A binder for this site on the DUF5753 domain-containing protein from Kitasatospora faced a mixed chemical problem. Two prolines and several aromatic side chains lay among serines, charged residues and backbone carbonyls, so covering the nonpolar surface risked taking water away from polar groups. All structures and outcomes below were computed, and no affinity was measured.

Target sequence: MSAVFDLLPDLSEESRIRTTAARLARQQALHDPSRSFHFLICEHVLRWRICDPTFMAGQLDRLVSLSRLPNVAVGLVPQDARMPDFPMTCFSLHDDRLAIVETFHSEITTRDPKDLRTYQETFDRFAAVAVYDDPMRAAVESIRDEYLRAR

Starting binder, 69 residues: MKYRGRFPPVFLERMAKRAFAAGLSEEEVEAIFRALSDEELVRVFAEYEGKDSLAEALRQLAARARRRS

A model of the two together, with the target as the first chain:
């Protein structure tokens, strides 16, 4: 199972914003029924105006579409949720074997069981306050509509 | 056993919720989830995503699973 925290959609080849969600969406791996993917995104990340509103609206539509796949869970941490921790970094976890941490200068990888436990526990705390399916899709579509109005 | 799948509970809970919304009984859902692996469940739900025939497909699977018990 791949768990992905606070990685933004891939916005273009010119964008410096890394996004695991957009890369995975373009890859056939999301349609592999033997694999599962849990994306977890804080609502404020989707509201940052880091690119063209039309492009951002398209990325939000892609997130909604991905959330309908039975092996893909998309959790949205609402802006008004009581945060269980400060969301200090973007990361991904792959089963119980590998964490990849995104920084400004490089990807940092770790297989250390203590580090993996720390990232897994952090992910689980944010996942516990997230919304899924209909409430998540409604919130994402509302944000998409805001971008479309700002075009 | 089928319940020892490697998928986190969130995936099974979401698929079960969709099956209940399609009108399946708890016994039917349990029979399906006991008989099918996580991968097989994903194939079925993905193939019938957005289709009116999901309920019928799931009921056929439940009937086959119950005959083997």
């Amino acid at each position: 199972m791949s768990a992905v925290f606070d990685l933004l959609p891939d916005l273009s080849e010119e964008s410096r914003i890394r996004t695991t969600a957009a890369r995975l969406a373009r890859q056939q791996a999301l349609h592999d029924p033997s694999r599962s993917f849990h994306f977890l995104i804080c609502e404020h990340v989707l509201r940052w105006r880091i690119c063209d509103p039309t492009f951002m609206a398209g990325q939000l539509d892609r997130l909604v579409s991905l959330s309908r796949l039975p092996n893909v869970a998309v959790g949205l941490v609402p802006q008004d949720a009581r945060m269980p921790d400060f969301p200090m970094t973007c990361f991904s976890l792959h089963d119980d074997r590998l964490a990849i941490v995104e920084t400004f200068h490089s990807e940092i990888t770790t297989r250390d069981p203590k580090d993996l436990r720390t990232y897994q526990e952090t992910f689980d705390r944010f996942a516990a306050v997230a919304v899924y399916d209909d409430p998540m899709r409604a919130a994402v579509e509302s944000i998409r509509d805001e971008y479309l109005r700002a075009r | 056993m089928k319940y020892r799948g490697r998928f986190p509970p969130v995936f099974l809970e979401r698929m079960a919720k969709r099956a209940f919304a399609a009108g399946l009984s708890e016994e039917e859902v349990e029979a399906i989830f006991r008989a099918l692996s996580d991968e097989e469940l994903v194939r079925v739900f993905a193939e019938y995503e957005g289709k009116d025939s999901l309920a019928e497909a799931l009921r056929q699977l439940a009937a086959r699973a119950r005959r083997r018990s």

In the starting model, binder Phe7 and Pro8 lay in a loop ahead of helix 1. From that helix, Phe11 covered target Ser36 to His38 and Asn71 to Ala73, while Arg14 formed a salt bridge with target Asp133. Binder helix 3 ran across target Pro33 and Pro70. Each round applied several swaps to the best design so far, and only predicted improvements were carried forward.

In round 1, the p.Phe11Glu and p.Arg14Gly variant of the binder was predicted to lose affinity. No reliable bound arrangement emerged. Glutamate put a charge where a ring had covered the target's strands, and glycine could supply neither the salt bridge nor the arginine's hydrogen bonds to the backbone of target Ser67 and Val72.

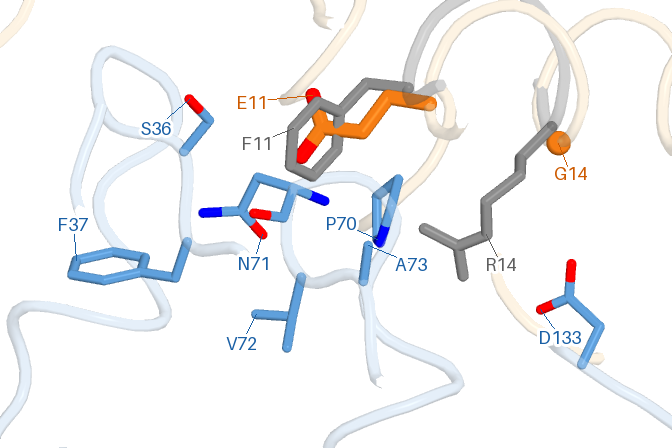
The p.Phe11Glu and p.Arg14Gly swaps are overlaid on the earlier pose near target Ser36, Val72 and Asp133, with old side chains gray, new ones orange and target residues blue. These views use one predicted model apiece and draw its polar contacts as dashes; the text goes by what most predictions agree on, which may be fewer bonds.

In round 2, the binder carrying p.Arg6Glu, p.Pro8Ile, p.Phe11Tyr and p.Arg14Lys bound, computationally, far less favorably than the best design so far. Its placement was uncertain. Lysine kept the charge at binder position 14 but lacked arginine's broad array of hydrogen-bond donors. Tyrosine added a hydroxyl that might have been hard to bury, and the loop lost the proline that had touched target Met1.

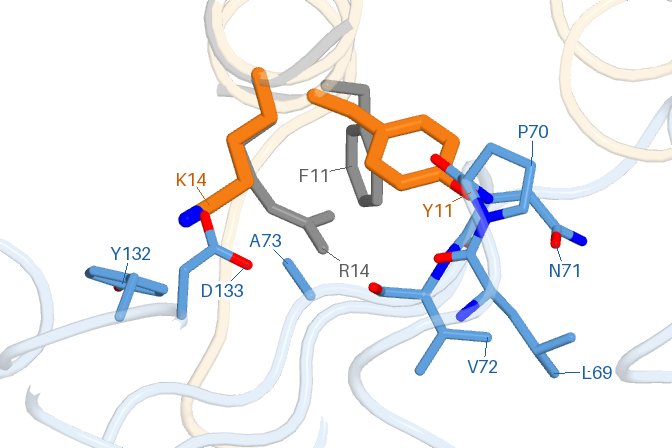
The p.Phe11Tyr and p.Arg14Lys swaps are superimposed on the earlier pose beside target Asn71, Val72 and Asp133.

In round 3, p.Phe7Met with p.Glu39Arg was predicted to hinder binding severely. Binder Phe7 had rested along target Ser34 to Ser36, and Glu39 against Pro33 and Ser34. The variant's contacts could not be established, but trading a flat ring for a flexible chain and bringing a positive charge near target Arg35 were both plausible costs.

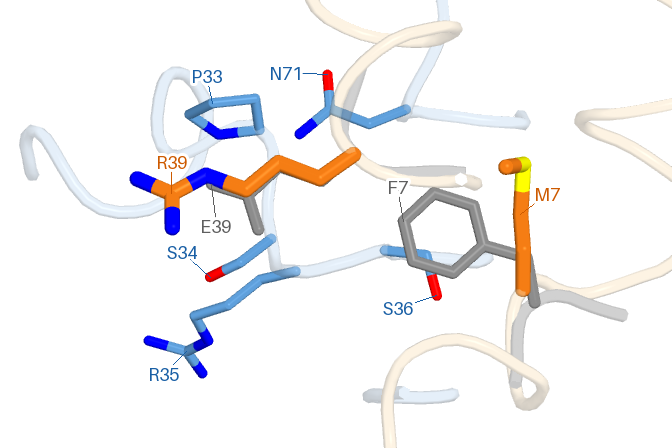
The p.Phe7Met and p.Glu39Arg swaps are shown on the earlier pose with target Pro33 to Ser36.

In round 4, the modelled interface for p.Glu39Gly with p.Ala46Val was much worse than that of the best design so far. Binder Ala46 had met target Pro70, and no dependable new pose was found. Glycine and beta-branched valine both suit helices less well than the residues they replaced, so helix 3 may have suffered.

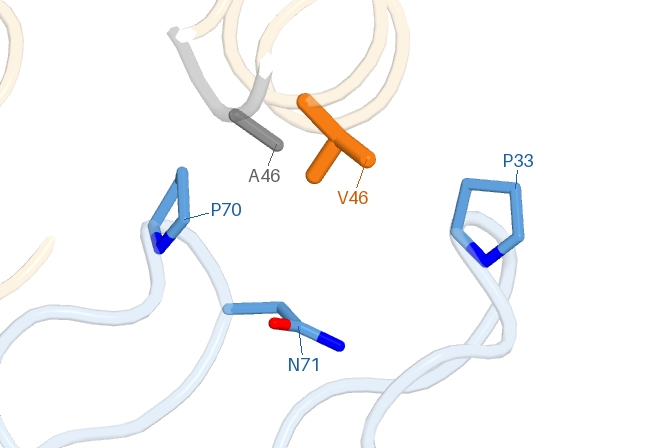
The p.Ala46Val swap is shown with target Pro33, Pro70 and Asn71.

Round 5 combined p.Phe7Asp, p.Arg14Lys, p.Arg43Gln and p.Ala46Val, and the better predicted binder, by a wide margin, was the best design so far. The variant had no well-defined position on the target. Aspartate removed the loop's aromatic surface, and glutamine shortened the side chain beside target Pro33. The other two swaps had already appeared in unfavorable combinations, so blame could not be apportioned.

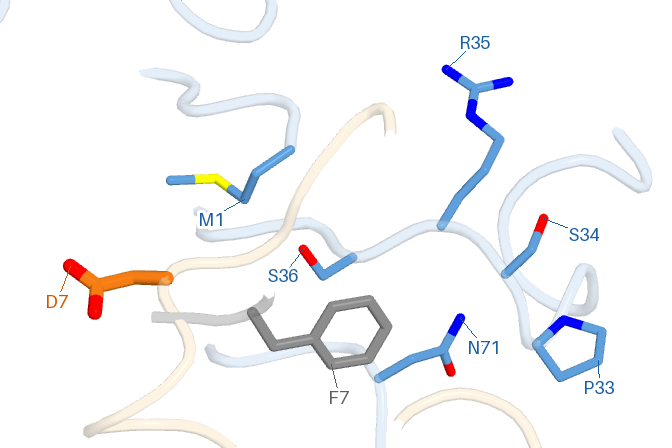
The p.Phe7Asp swap is placed on the earlier pose beside target Ser34, Arg35 and Ser36.

In round 6, the p.Arg6Gln, p.Pro8Leu, p.Arg14Gly and p.Glu39Ser variant was expected to lose affinity. Its docking was unresolved. Binder Arg6 had only grazed target Asp95, making the loss of Arg14's polar bonds a likelier cause, although replacing Pro8 could also have loosened the loop.

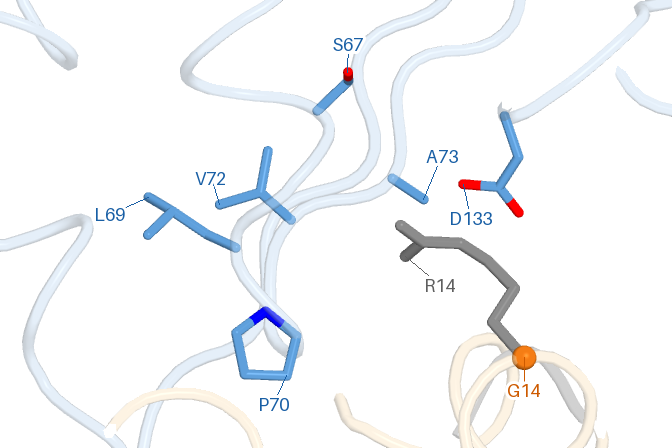
The p.Arg14Gly swap is overlaid on the earlier pose with target Ser67, Val72 and Asp133.

In round 7, the binder carrying p.Arg6Lys and p.Glu39Ala bound, computationally, more favorably than the best design so far, and both swaps were kept. Binder Lys6 made no persistent target contact, while Ala39 touched target Pro33 and Ser34 just as glutamate had. The contacts did not explain the gain. Alanine may have supported the helix while sparing the cost of partly burying a charge.

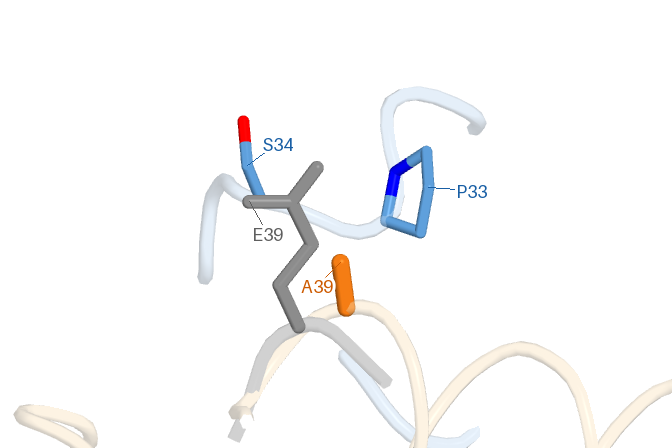
The p.Glu39Ala swap is shown against target Pro33 and Ser34.

In round 8, p.Val10Pro with p.Phe11Ile was predicted to help binding, and the pair was carried forward. Binder Val10 had touched only target Ala73, whereas Pro10 also reached His38 and Tyr132, aromatic rings against which proline can stack. Ile11 retained target Asn71 to Ala73 but gave up Ser36 to His38.

Elsewhere in the binder, Pro8 gained target His38, Arg14 added hydrogen bonds to the backbone of target Leu69 and Pro70, and Phe7 lost target Ser34, Arg35 and Asn71. Together, the swaps appeared to reseat helix 1 in a way that suited its arginine.

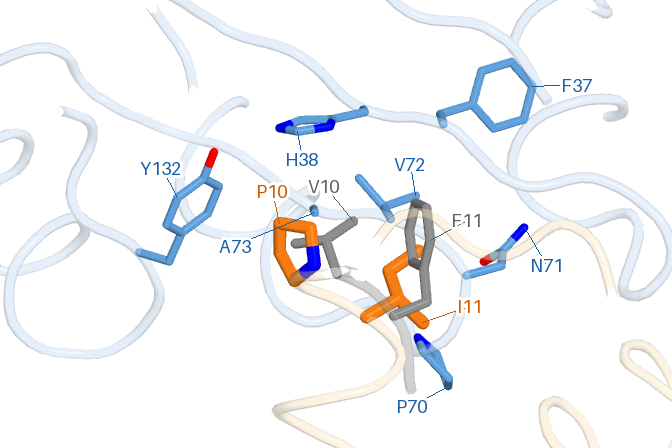
The p.Phe11Ile and p.Val10Pro swaps are shown with target His38, Asn71, Ala73 and Tyr132.

In round 9, the computed interface for p.Phe7Gln with p.Ala39Glu was far poorer than that of the best design so far. No trustworthy pose remained. Glutamine replaced a ring that still touched target Ser36, and glutamate returned a charge beside target Pro33. The result was consistent with a preference for alanine at binder position 39 but did not isolate it.

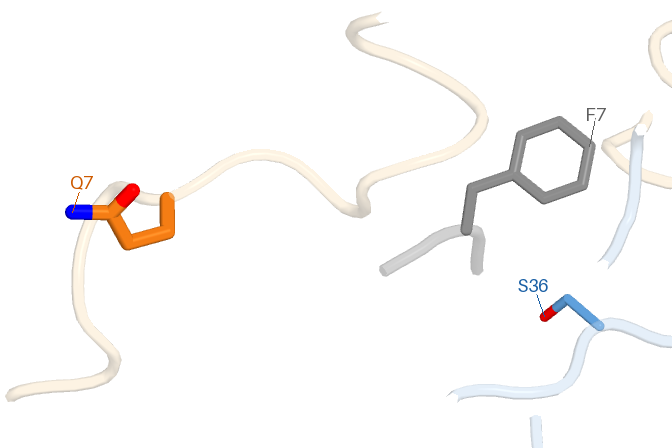
The p.Phe7Gln swap is superimposed on the earlier pose next to target Ser36.

Round 10 introduced p.Arg14His and p.Phe45Tyr, and the best design so far was predicted to be much the stronger binder. The variant could not be placed with confidence. Binder Phe45 had only brushed target Pro70, whereas Arg14 had bridged Asp133 and the backbone between Ser67 and Val72. Histidine, shorter and mostly neutral, probably could not do the same.

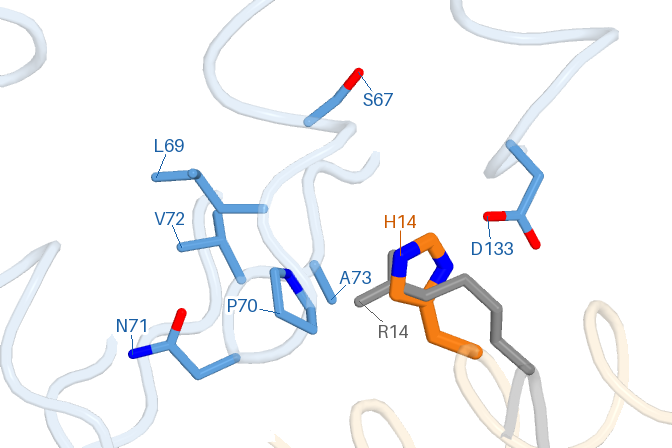
The p.Arg14His swap is shown with target Ser67, Leu69, Pro70, Val72 and Asp133.

In round 11, the p.Ile11Ala and p.Val42Ala variant was predicted to lose much of its affinity. Binder Ile11 and Val42 had both contacted target Asn71, with Val42 also meeting Pro33 and Pro70. Although the new complex was ill-defined, trimming both to methyl groups presumably left gaps at the center of the interface.

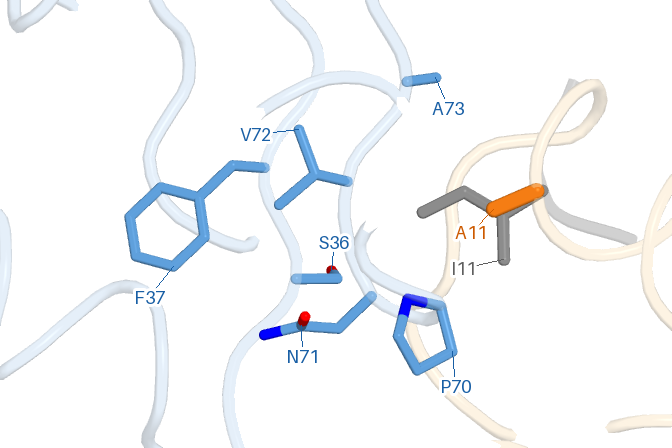
The p.Ile11Ala swap is shown with target Asn71, Val72 and Ala73.

In round 12, the binder carrying p.Arg43Phe and p.Ala46Met bound, computationally, far less well than the best design so far. Binder Arg43 had leaned on target Pro33, and Ala46 had lightly touched Pro70. More hydrophobic bulk might have been expected to suit these prolines, yet no credible pose resulted, and the contacts did not reveal why.

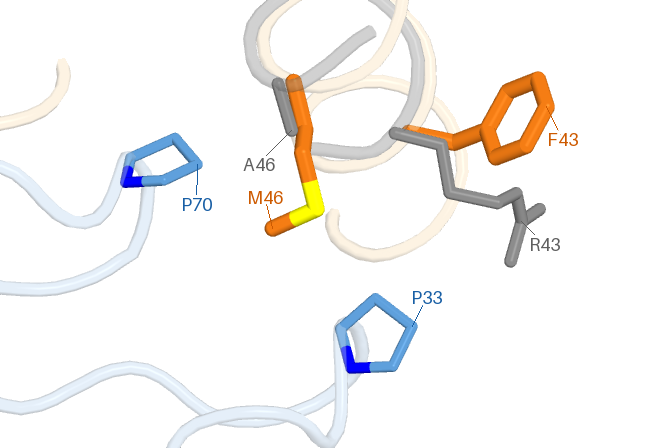
The p.Ala46Met and p.Arg43Phe swaps are shown with target Pro33 and Pro70.

In round 13, p.Pro8Tyr with p.Val42His was predicted to hinder binding greatly. The variant's orientation was uncertain. Tyrosine replaced the rigid, compact binder residue beside target His38, and histidine brought a larger, polar ring to the space among target Pro33, Pro70 and Asn71. Either could have crowded the interface.

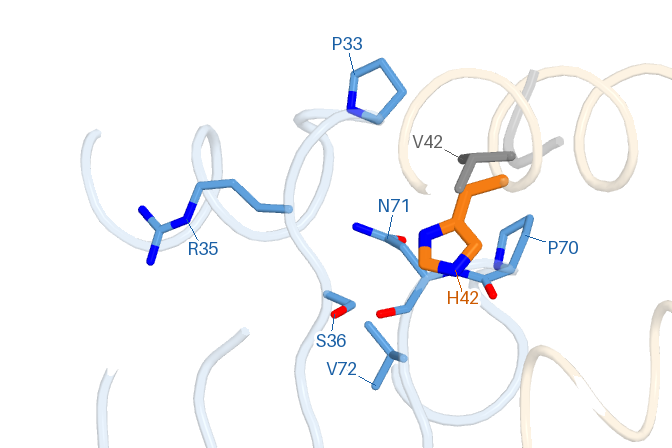
The p.Val42His swap is placed on the earlier pose among target Pro33, Pro70 and Asn71.

In round 14, the modelled interface for p.Pro10Ala, p.Ile11Phe, p.Ala22Gly and p.Ala46Val was much worse than that of the best design so far. No firm pose was obtained. The first two swaps dismantled the binder pair that had covered target His38, Ala73 and Tyr132. Ala22 had made no lasting target contact, but glycine there could have weakened helix 1.

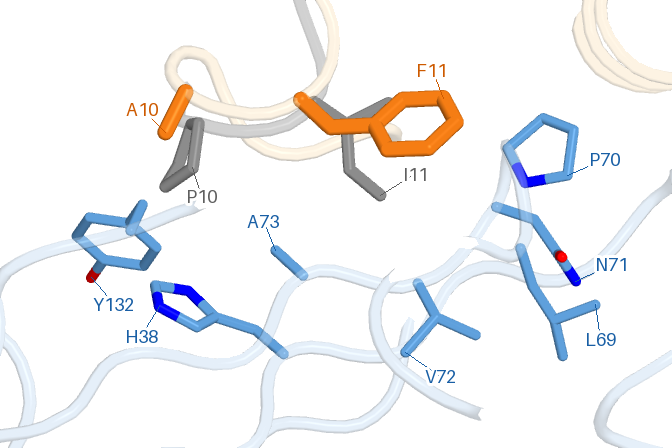
The p.Ile11Phe and p.Pro10Ala swaps are overlaid on the earlier pose with target His38, Ala73 and Tyr132.

Round 15 paired p.Arg14Asp with p.Arg43Glu, and the better predicted binder was, by far, the best design so far. The new contacts were indeterminate. Aspartate at binder position 14 could not donate side-chain hydrogen bonds to the target's carbonyls and would be expected to repel Asp133. The charge reversal beside target Pro33 could not be assessed separately.

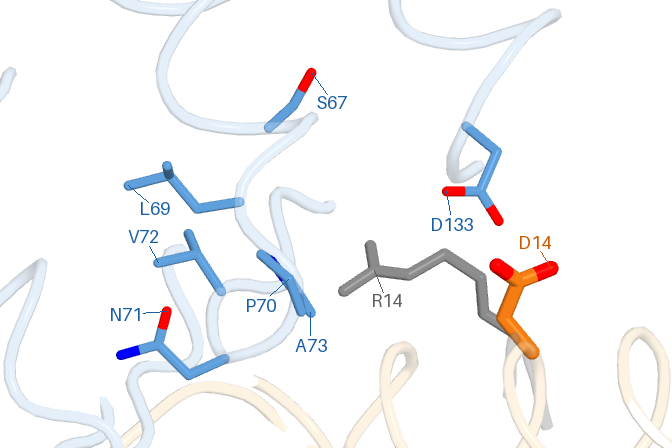
The p.Arg14Asp swap is shown on the earlier pose with target Leu69, Pro70, Val72 and Asp133.

In round 16, the p.Lys6Met and p.Val42Ile variant was predicted to lose affinity sharply. Binder Lys6 had by then only skimmed target Met1 and Ser36, and isoleucine added just one carbon to Val42. With no secure pose, the large drop went unexplained, though a tight fit around binder position 42 was possible.

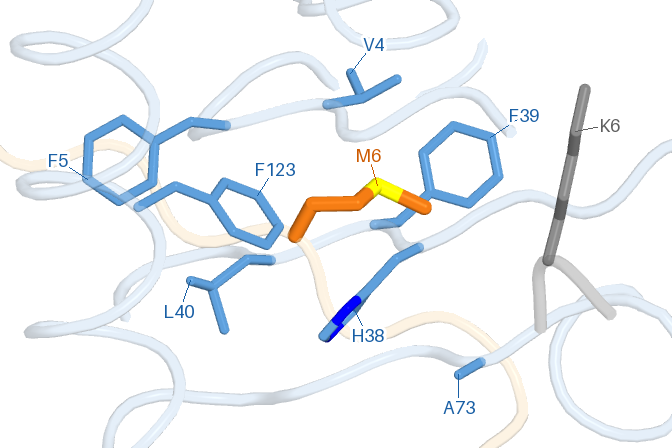
The p.Lys6Met swap is superimposed on the earlier pose, with target Val4, Phe5, His38 and Leu40 drawn.

In round 17, the binder carrying p.Ile11Leu and p.Ala39Ile bound, computationally, much less favorably than the best design so far. Its placement was again unreliable. Leucine matched isoleucine in size but presented a different shape to target Asn71 to Ala73, while isoleucine at binder position 39 added branched bulk beside target Pro33. Hydrophobicity alone seemed insufficient.

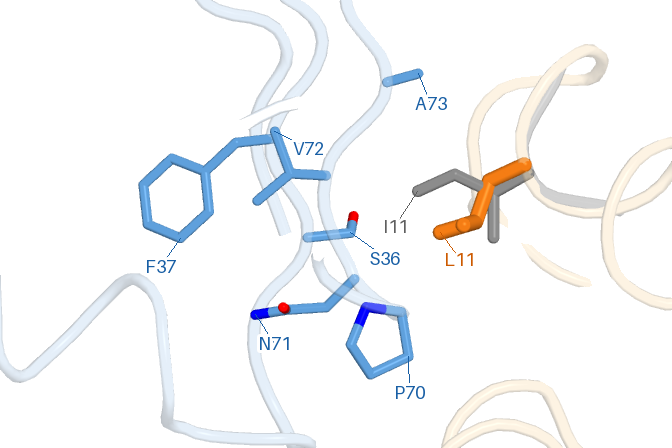
The p.Ile11Leu swap is shown with target Asn71, Val72 and Ala73.

In round 18, p.Lys6Ala, p.Pro8His, p.Ile11Thr and p.Arg14Phe together were predicted to hinder binding severely. No convincing complex formed in the model. Phenylalanine could make none of Arg14's polar bonds, threonine offered less nonpolar surface to target Val72 and Ala73, and histidine replaced the proline beside target His38. The loss could have had several causes.

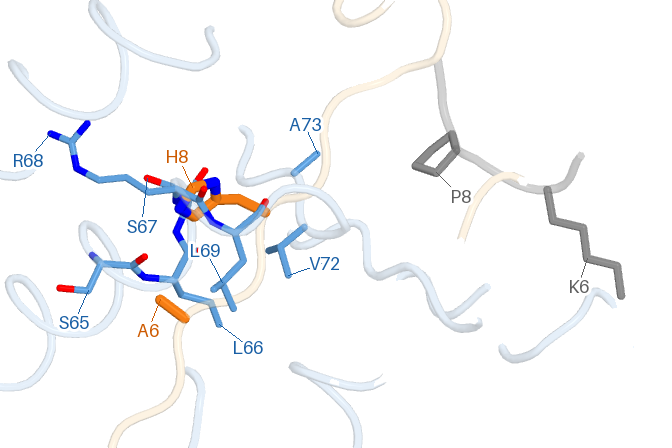
The p.Pro8His and p.Lys6Ala swaps are overlaid on the earlier pose, with target Ser65 to Leu69, Val72 and Ala73 drawn.

In round 19, the computed interface for p.Asp38Asn, p.Leu41Ile, p.Ala46Gln and p.Ser53Gly was better than that of the best design so far, and all four swaps were kept. Where binder Ala46 had only grazed target Pro70, Gln46 lay against it and hydrogen-bonded to the backbone of target His31. Binder Asn38 remained marginal at target Pro33, and positions 41 and 53 made no consistent target contact before or after.

Binder Pro8 also gained target Ser36 as Phe7 lost it, and Ala39 regained target Ser34. Glutamine's pairing of a packing surface with a polar tip, which valine and methionine lacked, offered the most direct explanation, although it was never tested alone.

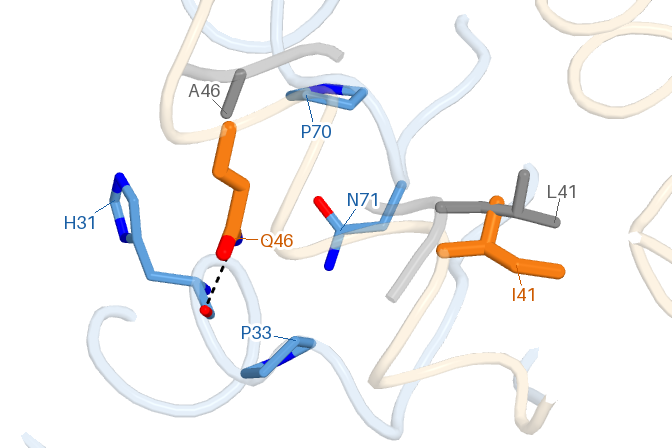
The p.Ala46Gln and p.Leu41Ile swaps are shown with target His31, Pro33, Pro70 and Asn71.

The round 19 design was the best overall, with a confidently modelled interface and far better predicted binding than the start. It carried p.Arg6Lys, p.Val10Pro, p.Phe11Ile, p.Asp38Asn, p.Glu39Ala, p.Leu41Ile, p.Ala46Gln and p.Ser53Gly.

Final binder: MKYRGKFPPPILERMAKRAFAAGLSEEEVEAIFRALSNAEIVRVFQEYEGKDGLAEALRQLAARARRRS

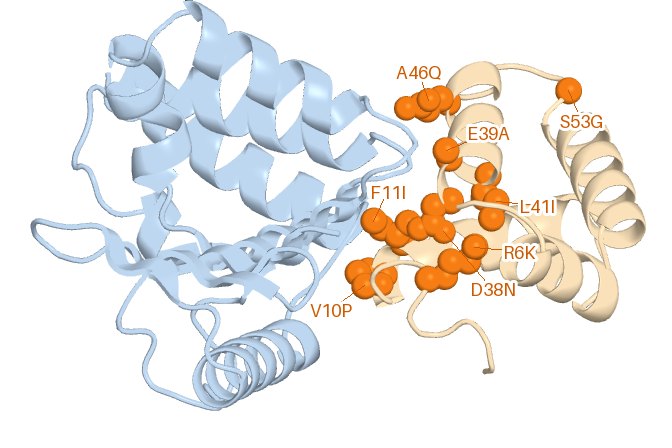
The whole final complex is shown with the target pale blue, the binder pale orange and side chains that differ from the start as orange spheres.

Because every round combined swaps, preferences at single positions remained inferences. The predictions favored arginine at binder position 14, whose long, positive side chain paired with target Asp133 and bonded to the backbone of Leu69, Pro70 and Val72. Around it, they favored compact nonpolar residues: Pro8 against target Met1, Ser36 and His38, Pro10 against His38, Ala73 and Tyr132, and Ile11 against Asn71 to Ala73.

On binder helix 3, they favored a small Ala39 beside target Pro33 and Ser34, and a medium-sized Val42 against Pro33 and Asn71. Arg43 and Phe45 covered target Pro33 and Pro70, respectively, and Gln46 supplied an amide that reached the His31 backbone. The predictions argued against replacing Arg14, even with lysine, and against removing Pro8, making position 11 polar or very small, resizing Val42, or adding hydrophobic bulk at positions 39, 43 and 46. Overall, they favored closely fitted nonpolar side chains together with polar groups that found partners on the target.